# Designing a minibinder against a DUF4440 protein

The surface this binder covers is built mostly from β-strands, with aromatic and aliphatic side chains lying among polar and charged ones. It belongs to a DUF4440 domain-containing protein from Colwelliaceae. Every structure and binding outcome here is a computed prediction, with no experiment behind it.

Target sequence: MKIIKSILVMTLLLNISMSFNLHAHKNDKNEAKIETKNPVIETEAGKAITQFHQALKAGDKVTARALLADDVLIFEGGGVEKSADEYAQHHMLSDMKYLAEINTEVLDYQIKVFGDIAYAMSSSKSTGKYRGKDINSEGMETMVLQKIDGKWKIVHIHWSN

Starting minibinder, 70 residues: SKVVKKVKKLLEKLLENGEVLVQGIEIISKEKDSKIRRELKKLIEEFKKKNPDNQNARFFKILEKVLKSQ

The two are predicted to dock like this:
């Protein structure tokens, strides 16, 4: 139960980069309010999100940690991490282990940028096998980002299902 | 004003539930009236002062940034 909840959230992160290219391409003509033709790739806040997900998928702790604000607040399944170091010690490692074996497809995505603040919301579907168990699950991710010292950092994550 | 009243209720919820932060960002980012924006600034500042140790206190700072970045 605990492993499934943590893994479900990390499953969301894997497919965001894959689906971003597909969804951004389809949205170029229809969503002028999304700030850019490819809002995740074309905004610096969206690039930070993509880099974070790619770092988790690659097992790159240093890059993933650097993209989190030191005092990031992460909500998942009634639990809370209150710092990037707290997430990085255990939860991040579990997420990286799971993402190495599971495929996730982003079903929906949006990002909005307001000066030095942005938020992104997405949903996804995760499939595959993990530790001999078939996985077929859905999840949602909300992120808030803040530009701190010229760099976009993630200040809040809510992972739910 | 309706917007100020709506944001006040949202700030009350934000003390207990961070999920409404995104709704607050959107409402505040859309408000262009300078008088209403000044009222929102006062309201957010009041909530910050009354709740300095709240676990979601950093979210009030985020909402202030949204007001400034317009």
């Amino acid at each position: 139960m605990k492993i499934i909840k943590s893994i479900l959230v990390m499953t969301l992160l894997l497919n965001i980069s894959m689906s971003f290219n597909l969804h951004a391409h389809k949205n170029d003509k229809n969503e002028a309010k999304i700030e850019t033709k490819n809002p995740v790739i074309e905004t610096e806040a969206g690039k930070a999100i993509t880099q974070f997900h790619q770092a988790l998928k690659a097992g790159d702790k240093v890059t993933a940690r650097a993209l989190l604000a030191d005092d990031v607040l992460i909500f998942e399944g009634g639990g809370v991490e209150k710092s990037a170091d707290e997430y990085a010690q255990h939860h991040m490692l579990s997420d990286m282990k799971y993402l190495a074996e599971i495929n996730t497809e982003v079903l929906d995505y949006q990002i909005k940028v307001f000066g030095d603040i942005a938020y992104a919301m997405s949903s996804s579907k995760s499939t595959g096998k993990y530790r001999g168990k078939d996985i077929n699950s859905e999840g949602m991710e909300t992120m808030v980002l803040q530009k701190i010292d010229g760099k976009w950092k993630i200040v809040h994550i809510h992972w739910s299902n | 004003s309706k917007v100020v009243k709506k944001v006040k209720k949202l700030l009350e919820k934000l003390l207990e539930n961070g999920e409404v932060l995104v709704q607050g960002i959107e409402i505040i980012s859309k408000e262009k009236d300078s008088k209403i924006r000044r009222e929102l600034k006062k309201l957010i500042e009041e909530f910050k002062k009354k709740n300095p140790d709240n676990q979601n206190a950093r979210f009030f700072k985020i909402l202030e940034k949204v007001l400034k970045s317009q």

Two binder helices make most of the starting interface. Helix 2 sets V22, I25, E26 and S29 against target K112, F114 and Y119. Helix 4 runs from R58 and F59, beside target D71, L73 and H156, through I62, K65 and V66 on target I117, to S69 at target F114. Each design below makes one substitution in the current lead, the best binder so far.

## Design 1: R58K

Introducing R58K into the binder is predicted to increase its affinity for the target. The arginine on helix 4 only rests against D71, in a target loop. Lysine keeps that contact and hydrogen bonds to the backbone of target D71 and K82, while binder I62 picks up target V155. The shorter side chain probably places its amino group where backbone carbonyls can accept hydrogen bonds. R58K is carried forward.

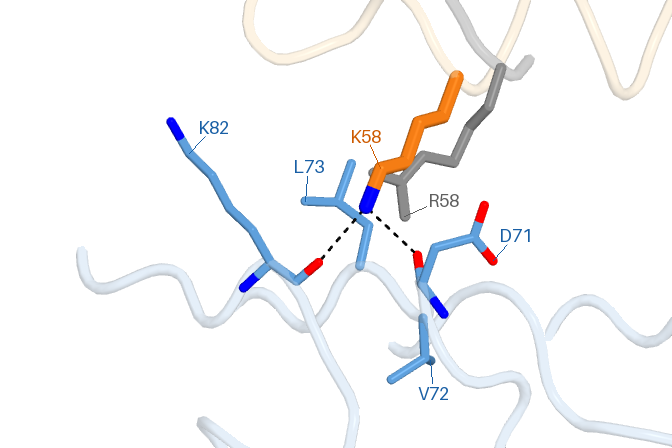
R58K beside target D71, V72, L73 and K82, with the old side chain in gray, the new one in orange and target residues in blue. In every panel, a dashed line is a polar contact in that particular model; the text counts only contacts that most of the models share.

## Design 2: S29V

The S29V variant is expected to bind less tightly than the current lead. Serine and valine both lie against target F114 from helix 2, so the added hydrophobic bulk finds no new partner. Elsewhere, binder V22 gains target M121 and binder N56 gains target F75, but binder I62 leaves target V144. The binder may be settling into a less favorable position. Serine stays.

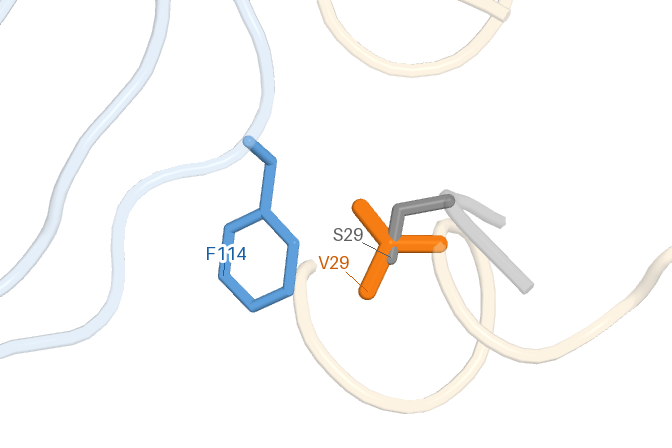
S29V next to target F114.

## Design 3: E26H

The E26H change hurts predicted binding. Glutamate on helix 2 forms a salt bridge with target K112, touches target F114 and Y119, and hydrogen bonds to that tyrosine. Histidine retains only the hydrogen bond. Binder K58 also loses its packing against target D71, although binder I25 gains target Y119 and binder S69 bonds to the backbone of target F114. The cost may come from the losses together, and cannot be assigned to the salt bridge alone. The current lead keeps E26.

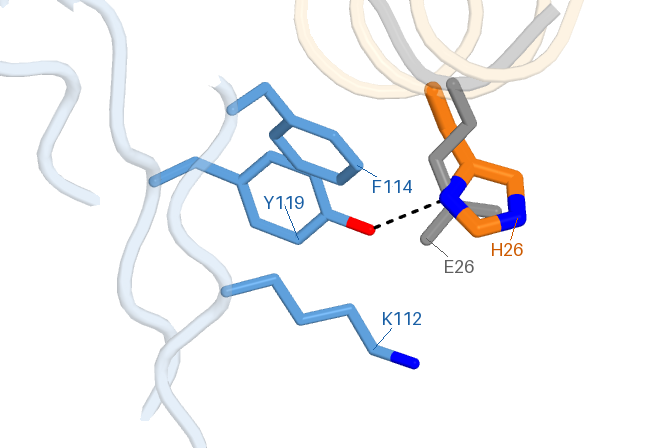
E26H with target K112, F114 and Y119.

## Design 4: E19A

If E19A is introduced, modelled binding stays about the same. The glutamate sits in a binder loop and leans on target H158, whereas alanine makes no lasting contact with the target. That contact therefore seems to contribute little in this design. E19 is retained.

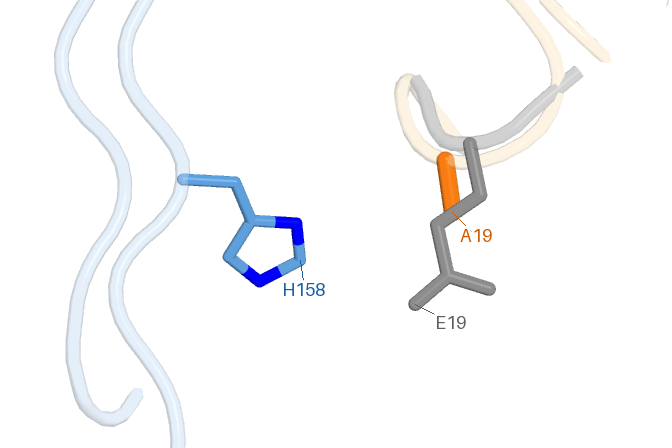
E19A and target H158.

## Design 5: S29I

Predicted affinity is compromised by S29I. Serine sits against target F114, but the isoleucine variant cannot be placed reliably on the target, so there are no new contacts to interpret. Like valine, isoleucine is nonpolar and β-branched, which may suit this position poorly. The current lead is unchanged.

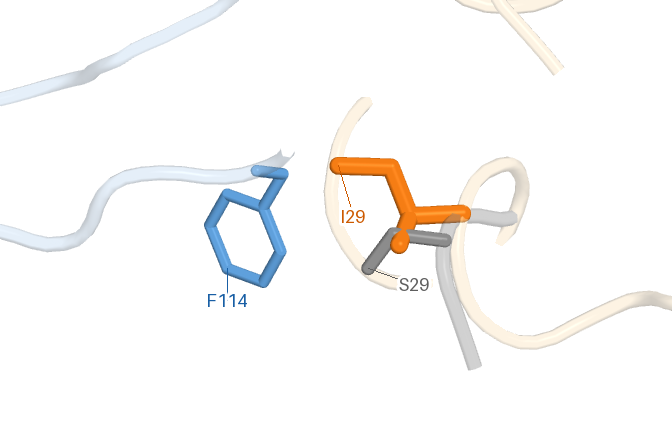
S29I shown with target F114.

## Design 6: E26K

When E26K is applied, binding is expected to hold at about the same level. Lysine gives up the salt bridge to target K112, the contact with target F114 and the hydrogen bond to target Y119. It still lies along Y119, which binder I25 now touches too.

Since a charge reversal is tolerated, the salt bridge looks dispensable. Packing against the tyrosine, which glutamate and lysine provide and histidine lacks, may matter more. With nothing gained overall, E26 stays.

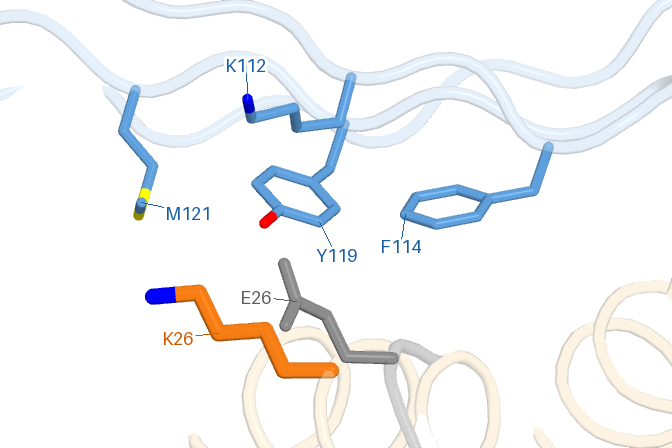
E26K among target K112, F114, Y119 and M121.

## Design 7: I62L

Introducing I62L lowers the computed affinity. Isoleucine on helix 4 fits against two target valines, V144 and V155. Leucine keeps V155 but exchanges V144 for the polar target Q146. The two side chains are isomers, so the difference probably lies in shape: moving the branch point costs a hydrophobic contact. The substitution is dropped.

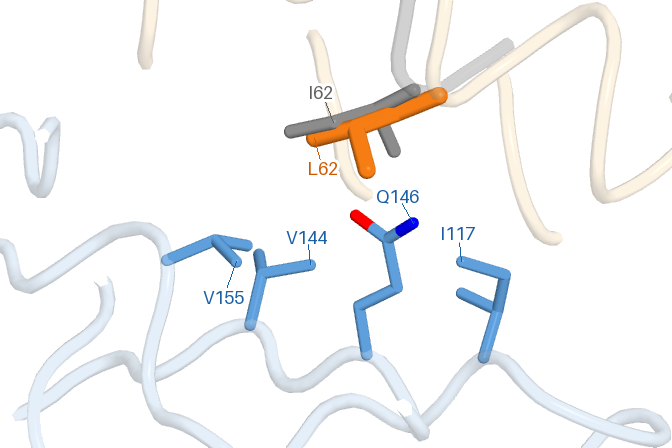
I62L with target I117, V144, Q146 and V155.

## Design 8: Q55K

The Q55K variant is predicted to bind less tightly than the current lead. From a binder loop, glutamine rests on target F75, while lysine only grazes target L73. Packing on target Y119 also passes from binder E26 to binder I25. A charged tip is plausibly a poor match for the nonpolar L73 and F75, and little replaces the lost contact. Q55K is set aside.

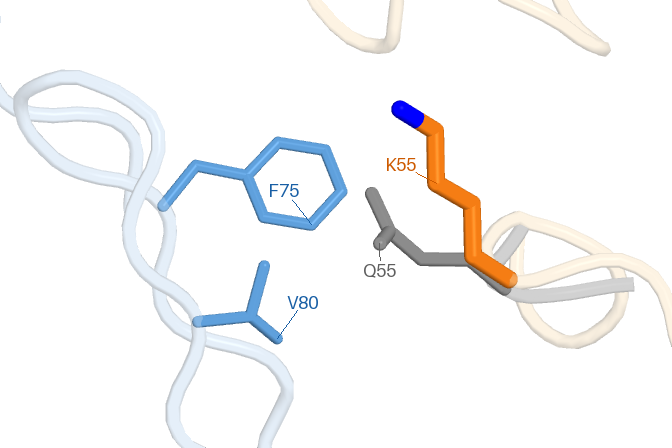
Q55K near target F75 and V80.

## Design 9: Q55I

The Q55I change helps predicted binding. In place of glutamine's contact with target F75, isoleucine nestles against target L73 and K82. A compact hydrophobic side chain can pair with both a leucine and the aliphatic stem of a lysine, which likely explains the gain. The current lead now carries R58K and Q55I.

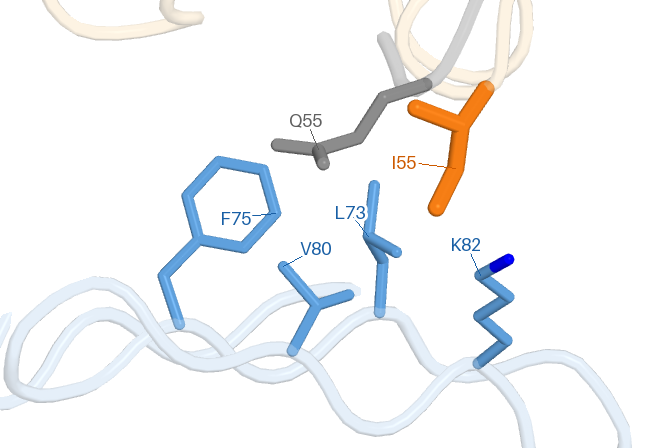
Q55I with target L73, F75, V80 and K82.

## Design 10: F59W

If F59W is introduced, binding is expected to weaken. Phenylalanine on helix 4 touches target L73, F75 and H156, and tryptophan keeps only L73 and H156. Target V144 meanwhile loses binder I62 and gains binder L21. The bulky indole may fit less neatly here than a single six-membered ring, although the contacts alone do not settle this. The substitution is not kept.

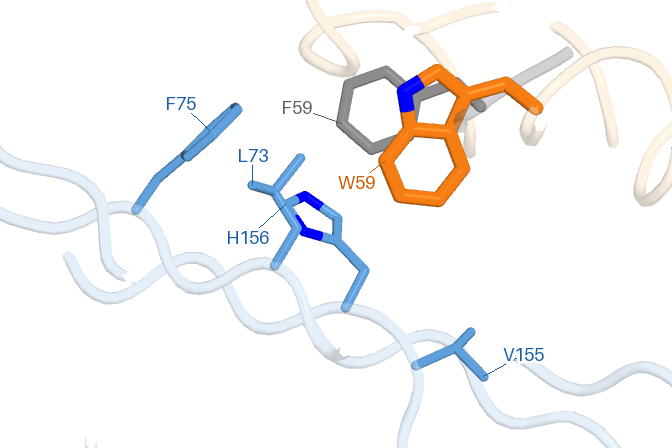
F59W with target L73, F75, V155 and H156.

## Design 11: S29H

Predicted affinity is essentially unaltered by S29H. Histidine meets target F114 as serine does, and binder E26 also gains a contact with that ring. Histidine is much larger than serine, so size alone is unlikely to explain the valine and isoleucine results. A flat, polar side chain may be easier to accommodate than a branched aliphatic one. The current lead keeps serine.

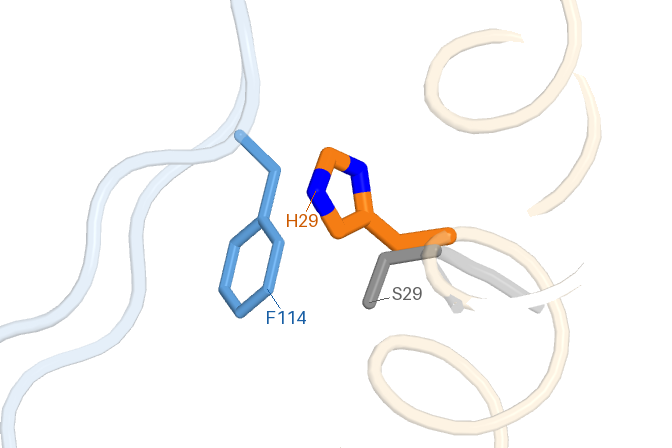
S29H beside target F114.

## Design 12: S29L

When S29L is applied, modelled binding weakens sharply. Leucine still touches target F114, but binder I25 loses that ring, and on helix 4 binder I62 loses target I117 and V144. Leucine may crowd out its neighbor and shift the binder as a whole. It has no β-branch, so what the disfavored residues at this position share is nonpolar, branched bulk more generally. S29 stays.

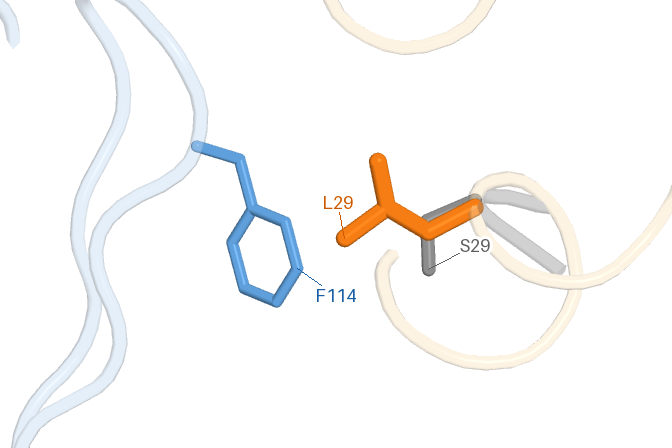
S29L at target F114, with the old binder superimposed on the new pose.

## Design 13: F59Y

Introducing F59Y increases the predicted affinity. Tyrosine keeps the ring contacts with target L73 and H156, gives up target F75, and adds a hydrogen bond to H156. Binder E19 gains packing against target F75 and H158, and binder L21 replaces I62 on target V144.

Tryptophan produces the same exchange at V144 and fares worse, so the new hydrogen bond, perhaps helped by the E19 contacts, is the likelier source of the gain. F59Y joins R58K and Q55I in the current lead.

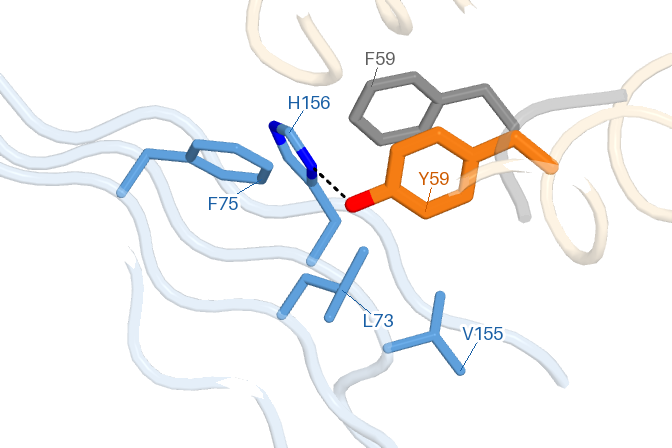
F59Y with target L73, F75, V155 and H156.

## Design 14: V66M

The V66M variant is predicted to bind far less tightly than the current lead. Both side chains reach target F114 and I117 from helix 4, and the differences appear farther away. Binder K58 loses a salt bridge with target D71, binder V22 leaves target T142, and binder E19 leaves target F75. A new hydrogen bond from E19 to target H158 and a contact between binder I55 and target V80 do not compensate. The longer methionine may act as a wedge that shifts the interface. Valine stays.

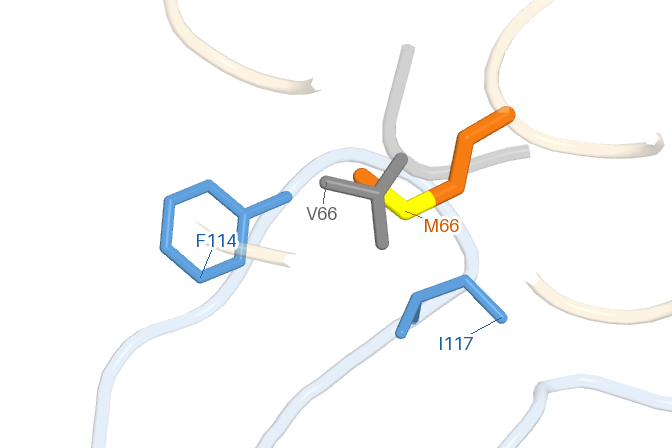
V66M against target F114 and I117.

## Design 15: Y59H

The Y59H change badly hurts predicted binding. Histidine touches target L73 and F75 but loses both the packing and the hydrogen bond that tyrosine makes with target H156. Binder V66 also comes away from target F114. Although histidine can form hydrogen bonds, it probably lacks the reach to make this one. Y59 is retained.

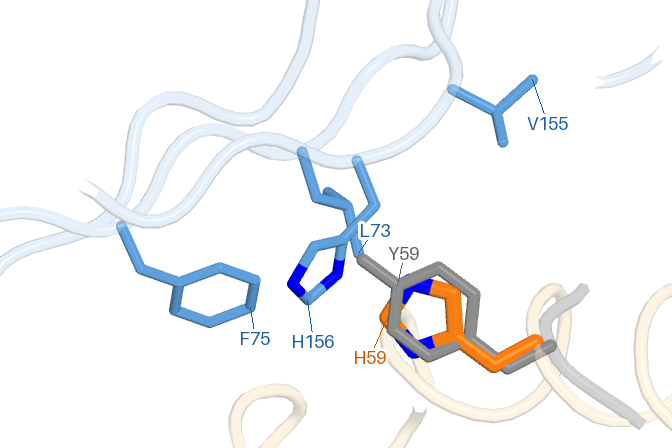
Y59H with target L73, F75, V155 and H156.

## Design 16: S69I

If S69I is introduced, computed binding becomes much weaker. Serine, near the binder's C-terminus on helix 4, lies against target F114, while isoleucine finds no stable partner. Binder V66 loses F114 as well, and binder E19 trades its packing on target F75 for a hydrogen bond to target H158. The larger side chain may keep this end of the helix from approaching the target. The current lead keeps S69.

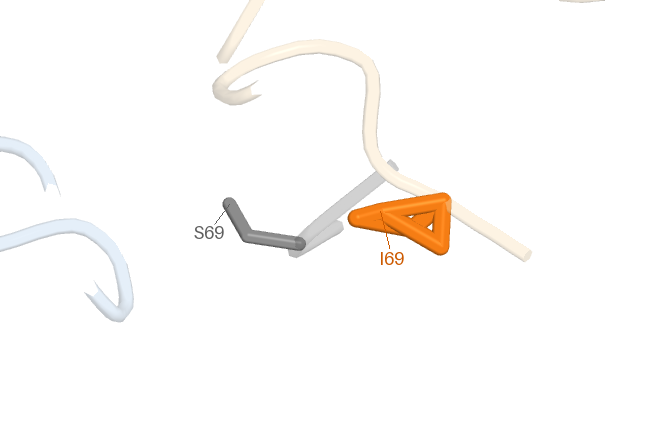
S69I, with the old binder superimposed on the new pose and no target residue near enough to draw.

## Design 17: E19D

When E19D is applied, binding is predicted to weaken. Glutamate spans target F75 and H158. Aspartate, one methylene shorter, touches and hydrogen bonds to H158 but misses F75. Binder V22 also loses target T142, and binder V66 loses target F114.

Alanine is tolerated here in an earlier lead, so length alone is a doubtful explanation. The short hydrogen-bonding side chain may pull the binder out of position, or E19 may matter more once Y59 is present. The substitution is dropped.

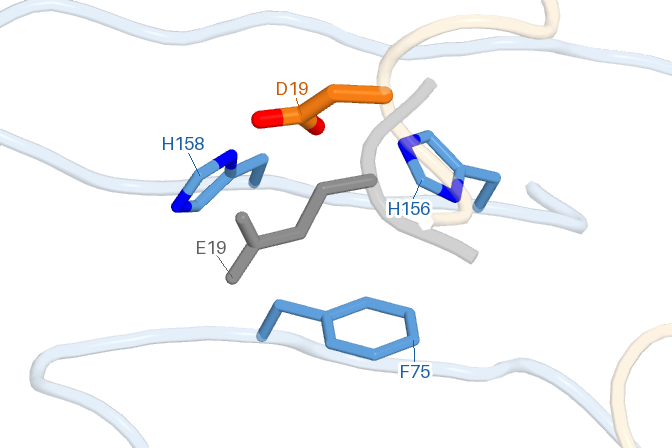
E19D with target F75, H156 and H158.

## The resulting binder and what the target wants

The best binder overall is design 13, which combines Q55I, R58K and F59Y. It is predicted to bind far better than the starting minibinder, and its interface is modelled with confidence.

Final sequence: SKVVKKVKKLLEKLLENGEVLVQGIEIISKEKDSKIRRELKKLIEEFKKKNPDNINAKYFKILEKVLKSQ

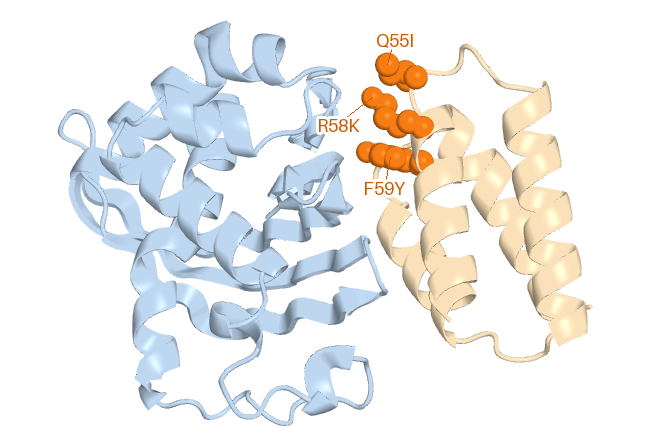
The whole final complex, with the target in pale blue, the binder in pale orange and the side chains that differ from the start as orange spheres.

The predictions favor a binder that covers the target's strands with closely fitted nonpolar side chains. On helix 2, binder L21, V22 and I25 together cover target F114, Y119, T142, V144 and H156. On helix 4, binder I62, K65 and V66 gather around target I117. Shape seems to count here: isoleucine is preferred to leucine at 62, and valine strongly preferred to methionine at 66.

The predicted gains all cluster around target L73. Binder position 55 favors a hydrophobic isoleucine over glutamine or lysine. Position 58 favors a lysine that can bond to the backbone of target D71. Position 59 favors a tyrosine that both packs against and hydrogen bonds to target H156, with tryptophan and especially histidine to be avoided.

Beside target F114, the predictions favor keeping serine at binder positions 29 and 69. Histidine is tolerated at 29, but every branched aliphatic residue tried at either position lowers predicted binding. Binder positions 19 and 26 appear not to need their negative charge, at least in the leads where it is removed, yet aspartate at 19 and histidine at 26 are disfavored, and nothing tried improves on glutamate at either.